The target is a histidine phosphatase family protein from Alphaproteobacteria, and the sequence shown may be one domain of it. The site is a β-strand with its neighboring loops and helices.

Target sequence: MKKLYLLRHAKSDWKTPANGDFERPLAPRGQKAAPRMGQEIARLKIKPGLVLCSTARRAAQTYELIAENLPKKHIVEHRLDLYMASPAKLLKIIRQQSDDFESILMIGHNPGTEALASHIAGPESPRRLLADLNEKYPTAALAAFDLDIGAWRDLSPGDGTLTYFIKPRDLVCEETH

Starting minibinder, 72 residues: MDSDYRLVKERLDDGSIAVAVFDPDGRLVYESIAPASEEAGRAMVRNLEAFLRSQGIDPEVFRNAPESRLLR

Co-folded model of the target and the binder:
């Protein structure tokens, strides 16, 4: 069984810096939300051996703020091909990963991340979680999937059971944005 | 064309290994950071080669890449 976790980067600054959208950093709200999501990841015993993270500044910062809550021996890849990637491209990237990794966390951008999560979610997923997922995939939200596959190359739409869909607003310390 | 891509390998202060790939325009397209272990090192090599092939780059073009060019 494989496990896949899809995290949308935390809230970014609305103002594009002089060196472009790629360099847009996290807003203060995002800098507070990311560590809370990292703590929740640890509390749920989500232990990715591999992190796939976009090279965009807001995604890299999200990773930096959650990294202390991840297994000490994980491998992280910062990849330009995740930047604003389509759901099809994201799926292709995941399908290329080594089967030595039982668990993968991907930190990416919408609409690709949201669309991929919707494509992977299968019929065994709880209806209430599917409704939440399909309503809104906010910044810093995490979708967690159990995948009944033996190899990443076999990952197909509908293969995932959605086990968690967690948003920053779902955490007990939301007033500390 | 593949010779225009640049690969840099460096050991970080905490002992982990970083490998970075830059495209011909100098843009960082890939960076992997892993603990300095034999198992993680093998995974890094496999992952790097898979990435390079996905970009149409033959990994053999980097056999003699300089190791001290990482930008961290």
């Amino acid at each position: 069984m494989k496990k896949l976790y899809l995290l949308r980067h935390a809230k970014s600054d609305w103002k594009t810096p002089a060196n472009g959208d790629f360099e847009r950093p996290l807003a203060p709200r995002g800098q507070k939300a990311a560590p809370r999501m990292g703590q929740e990841i640890a509390r749920l015993k989500i232990k990715p051996g591999l992190v796939l993270c976009s090279t965009a500044r807001r995604a890299a910062q999200t990773y930096e703020l959650i990294a202390e809550n991840l297994p000490k021996k994980h491998i992280v890849e910062h990849r330009l091909d995740l930047y604003m990637a389509s759901p099809a491209k994201l799926l292709k990237i995941i399908r290329q990963q080594s089967d030595d990794f039982e668990s993968i966390l991907m930190i990416g951008h919408n609409p690709g991340t949201e669309a991929l999560a919707s494509h992977i979610a299968g019929p065994e997923s709880p209806r209430r979680l599917l409704a939440d997922l399909n309503e809104k995939y906010p910044t810093a939200a995490l979708a967690a999937f159990d995948l009944d596959i033996g190899a990443w190359r076999d990952l197909s739409p509908g293969d995932g059971t959605l086990t968690y869909f967690i948003k920053p607003r779902d955490l007990v310390c939301e007033e500390t944005h | 064309m593949d010779s225009d891509y640049r690969l840099v390998k460096e050991r970080l202060d905490d002992g982990s290994i970083a490998v970075a790939v830059f495209d011909p325009d100098g843009r960082l397209v890939y960076e992997s950071i892993a603990p300095a272990s034999e198992e993680a090192g093998r995974a890094m090599v496999r992952n790097l080669e898979a990435f390079l092939r996905s970009q149409g780059i033959d990994p053999e073009v980097f056999r003699n890449a300089p190791e001290s060019r990482l930008l961290r």

None of these binders has been made or assayed, and all structures and outcomes are computed.

The starting binder's third strand pairs with the target: binder V29, E31 and I33 form backbone hydrogen bonds with target L80, H78 and V76, respectively. From its first helix, R46 reaches target D100, N47 meets target E77 and F101, and F51 rests against target R79. Each candidate mutates the template, meaning the best design so far, and is compared with it.

## Candidate 1: L28Y

The loop mutation L28Y sharply decreases predicted affinity. Leucine only grazes target T55 and L80, while tyrosine settles against T55. Closer contact does not explain the loss, though the loop may accommodate an aromatic ring poorly.

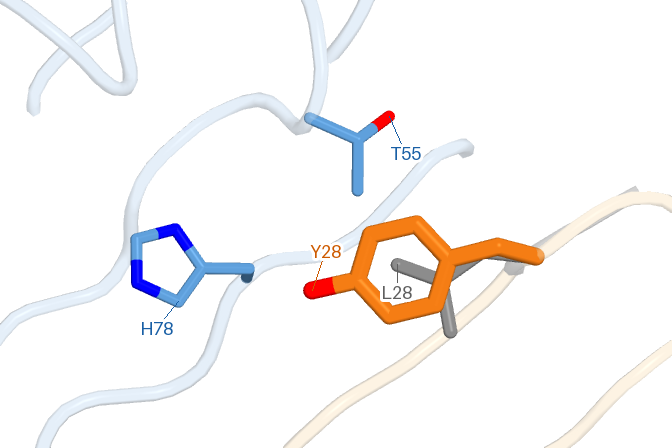
L28Y beside target T55 and H78, with the old side chain gray, the new one orange and target residues blue. The close-ups each come from a single predicted structure, whose polar contacts are dashed; only those that persist from model to model count as bonds in the text.

## Candidate 2: E31K

E31K, in the third strand, ranks far lower. Lysine keeps the backbone bond to target H78, adds one to V76 and touches E77, but the binder adopts a different pose. The new contacts may therefore reflect a less favorable overall arrangement after the charge reversal.

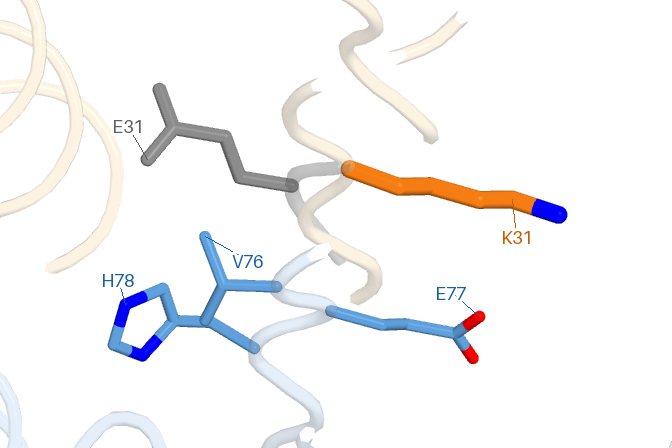
E31K with target V76, E77 and H78.

## Candidate 3: I33V

Further along that strand, I33V is disfavored by the calculation. Both residues bond to the backbone of target V76 and lie against it. Valine is one carbon smaller, so it plausibly buries less hydrophobic surface.

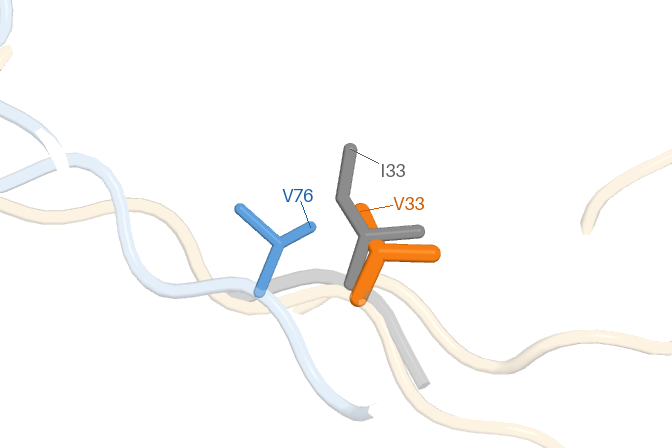
I33V beside target V76.

## Candidate 4: S54K

With S54K in the first helix, predicted affinity decreases steeply. Serine sits at the fringe of target R79, D81 and Q96, whereas the lysine variant cannot be placed reliably. A longer side chain may fit poorly here, but there is no dependable structure to check.

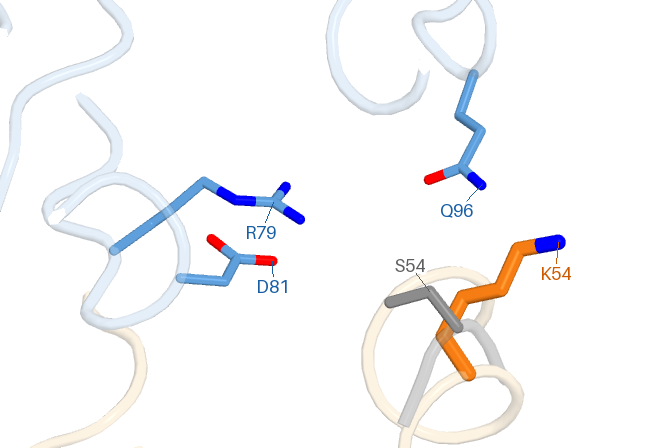
S54K with target R79, D81 and Q96.

## Candidate 5: R46L

The helix mutation R46L ranks lower. Arginine forms a salt bridge with D100 in a target loop, while leucine finds no consistent partner. Losing the charge pair is the likely cost.

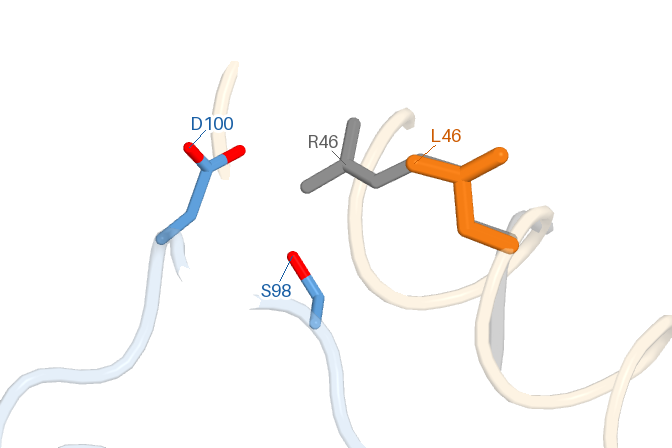
R46L with target S98 and D100.

## Candidate 6: Y30R

The calculation strongly disfavors Y30R in the pairing strand. Tyrosine hydrogen-bonds to target E77 and lies against both E77 and R79; with arginine, the binder's placement becomes uncertain. Arginine could in principle pair with a glutamate, but that apparently cannot replace the ring.

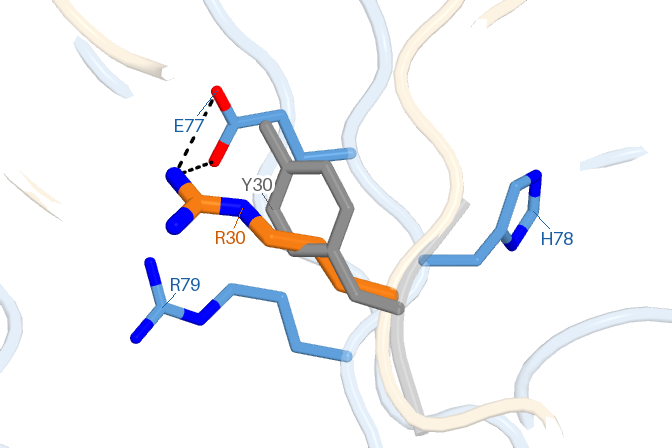
Y30R with target E77, H78 and R79.

## Candidate 7: L28F

L28F ranks far below the template. Like tyrosine, phenylalanine replaces leucine's glancing contacts with firmer contact on target T55. The shared result suggests that the trouble in this loop is aromatic bulk, with or without a hydroxyl.

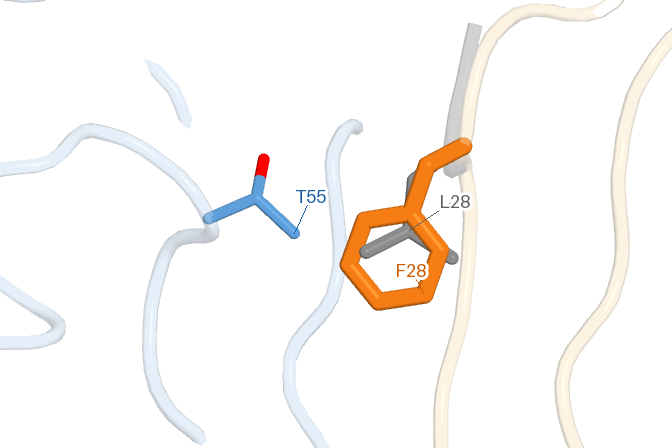
L28F beside target T55.

## Candidate 8: F51T

F51T, in the first helix, brings a large decrease in predicted affinity. Phenylalanine lies against target R79, and the threonine variant has no reliable docking arrangement. A small polar side chain probably cannot supply the broad surface that a ring offers arginine.

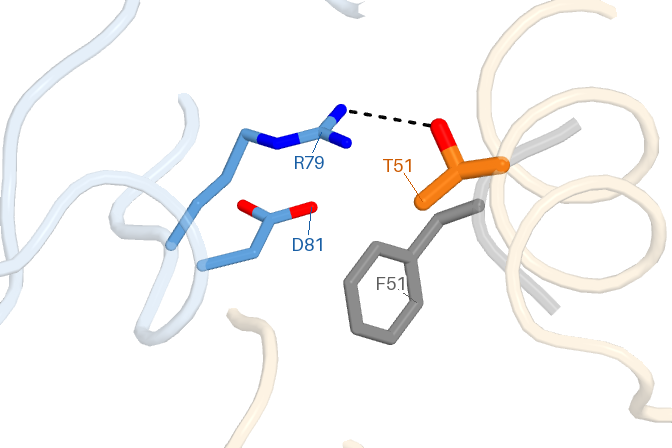
F51T with target R79 and D81.

## Candidate 9: E31Q

E31Q increases predicted affinity and is carried into the template. Glutamine keeps the strand's backbone bond to target H78, so the contacts do not explain the gain. Removing the charge while preserving glutamate's shape may suit a target strand that carries the acidic E77.

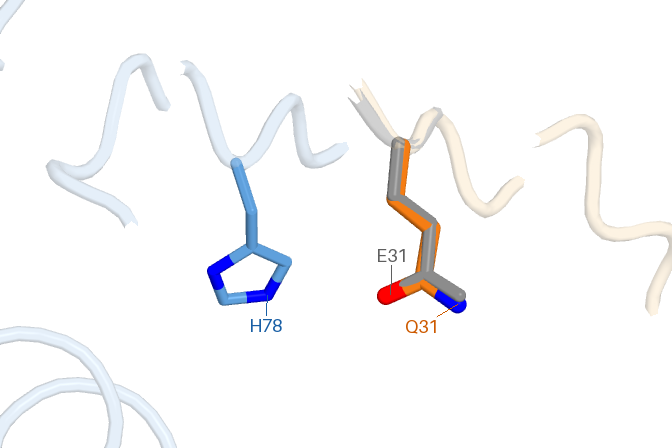
E31Q beside target H78.

## Candidate 10: R46M

Against the new template, R46M ranks lower. Arginine contacts target S98 and pairs with D100, while methionine only brushes S98. A long, flexible side chain seems insufficient without the positive charge.

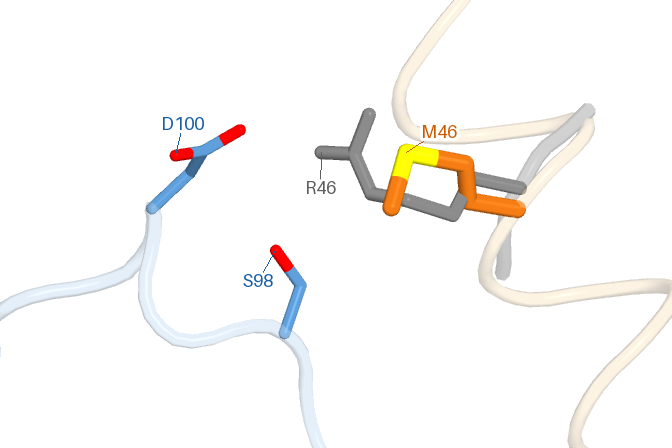
R46M with target S98 and D100.

## Candidate 11: P35A

P35A, in the loop after the pairing strand, is favored by the calculation and joins E31Q in the template. Proline rests on target K73, whereas alanine just skims K72. Reduced contact is no obvious benefit, but releasing proline's backbone constraint may let the strand's end settle better.

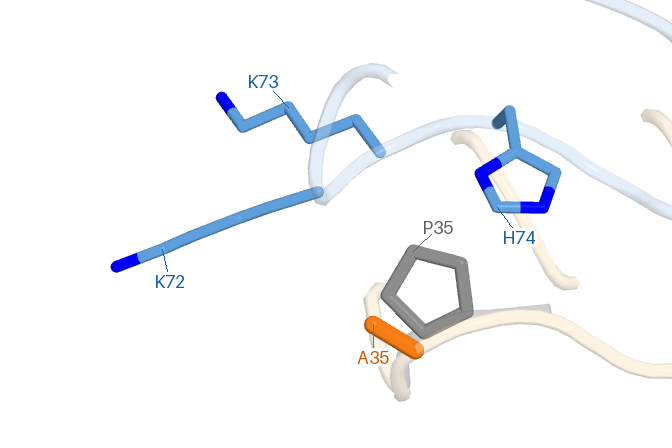
P35A with target K72, K73 and H74.

## Candidate 12: A34I

Predicted affinity decreases greatly with A34I. Alanine fits against target I75, but isoleucine holds no stable contact. Binder I33 also loses its backbone bond and packing with target V76, and binder R46 its packing with target S98.

New contacts from binder S32, A43 and N47 to target E77, F101 and Q97, respectively, do not compensate. The branched side chain probably pries this end of the strand away.

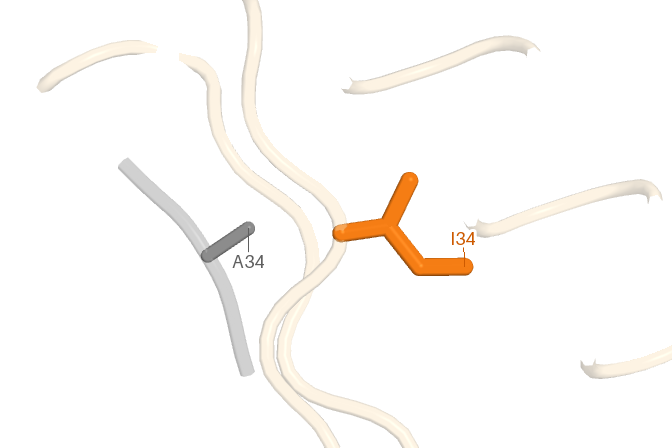
A34I with the old binder laid onto the new pose and no target residue close enough to be drawn.

## Candidate 13: S54N

S54N ranks lower than the template. Asparagine turns serine's marginal contact with target Q96 into a hydrogen bond, but binder R46 no longer lies against target S98. The larger residue may shift the helix, consistent with lysine's poor result here.

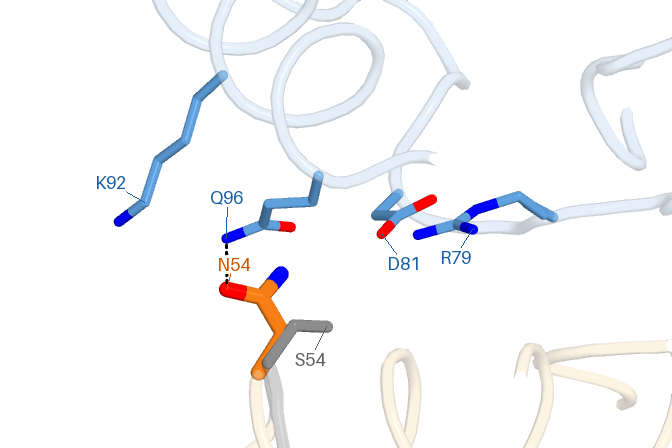
S54N with target R79, D81, K92 and Q96.

## Candidate 14: R46K

R46K leaves predicted affinity about unchanged, and the template keeps arginine. Lysine lacks arginine's hydrogen bond to target S98 but still touches that residue and bridges to D100. The charge pair appears to matter more than the hydrogen bond.

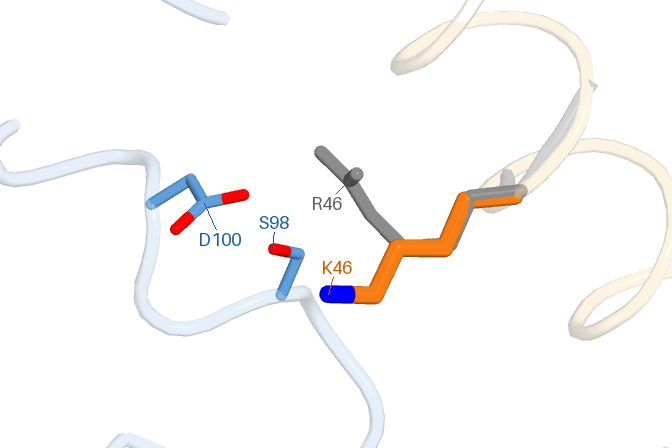
R46K with target S98 and D100.

## Candidate 15: R46E

The charge reversal R46E is disfavored by the calculation. Glutamate gives up arginine's bonds to target S98 and D100 and puts a negative charge near that aspartate. Repulsion may contribute, though the similar outcomes with leucine and methionine point to the missing salt bridge.

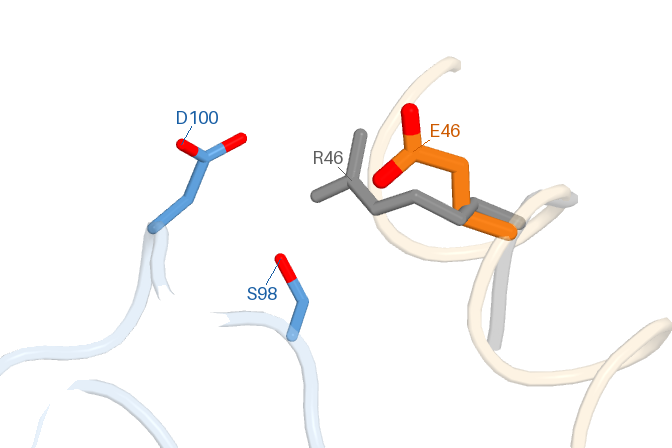
R46E with target S98 and D100.

## Candidate 16: Q31H

Q31H ranks much lower. The backbone bond to target H78 survives, leaving no explanation in the contacts. Histidine's rigid ring may fit this strand position less well than a flexible, neutral amide.

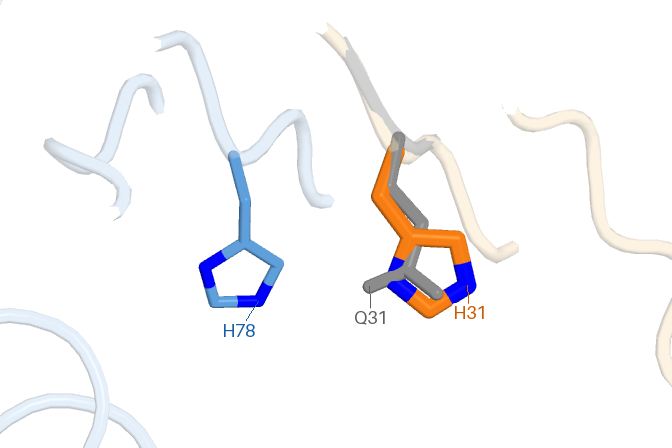
Q31H beside target H78.

## Candidate 17: Y30N

Y30N decreases predicted affinity by a wide margin. Asparagine preserves the hydrogen bond and packing with target E77 but loses target R79. Binder R27 also loses contact with target L80, and binder Q55 its hydrogen bond to target D81. Together with Y30R, this suggests that tyrosine's value lies in a ring that spans both E77 and R79.

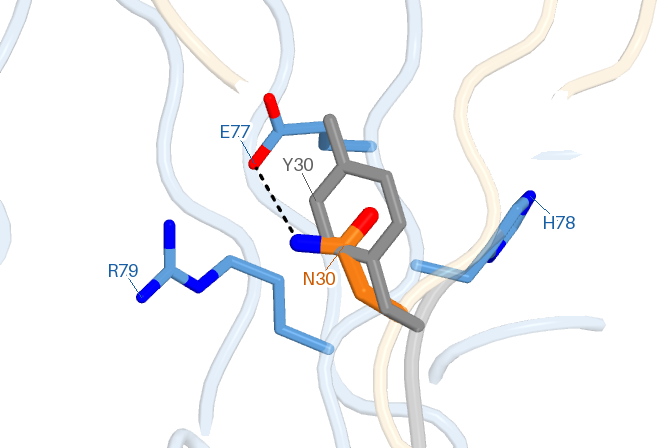
Y30N with target E77, H78 and R79.

## The resulting design

The best design carries E31Q and P35A. It ranks far higher than the starting binder, and its interface is predicted with confidence.

Final sequence: MDSDYRLVKERLDDGSIAVAVFDPDGRLVYQSIAAASEEAGRAMVRNLEAFLRSQGIDPEVFRNAPESRLLR

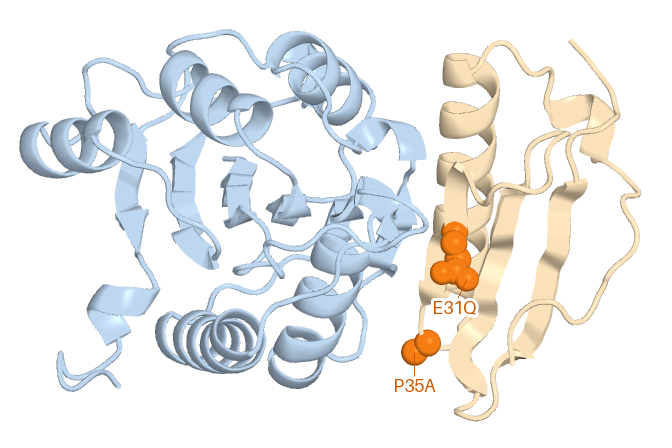
The final complex, with the target pale blue, the binder pale orange and the side chains that differ from the start as orange spheres.

## What the target wants

The predictions favor a binder strand whose positions 29, 31 and 33 pair with the backbone of target L80, H78 and V76. Among the residues tried, they prefer tyrosine at 30 across target E77 and R79, neutral glutamine at 31, isoleucine at 33 against target V76, a small alanine at 34 against target I75, and alanine over proline at 35.

On the binder helix, they favor an aromatic ring at 51 against target R79 and either arginine or lysine at 46 opposite target D100. Binder M44, N47 and Q55 add modelled contacts, although no mutation probes their importance.

The calculation disfavors aromatic residues at binder position 28, lysine or histidine at 31, added bulk at 34 or 54, and loss of the rings at 30 and 51 or the positive charge at 46. Several lower-ranked candidates gain a local contact, so a new contact is best judged by whether the strand pairing and helix contacts survive alongside it.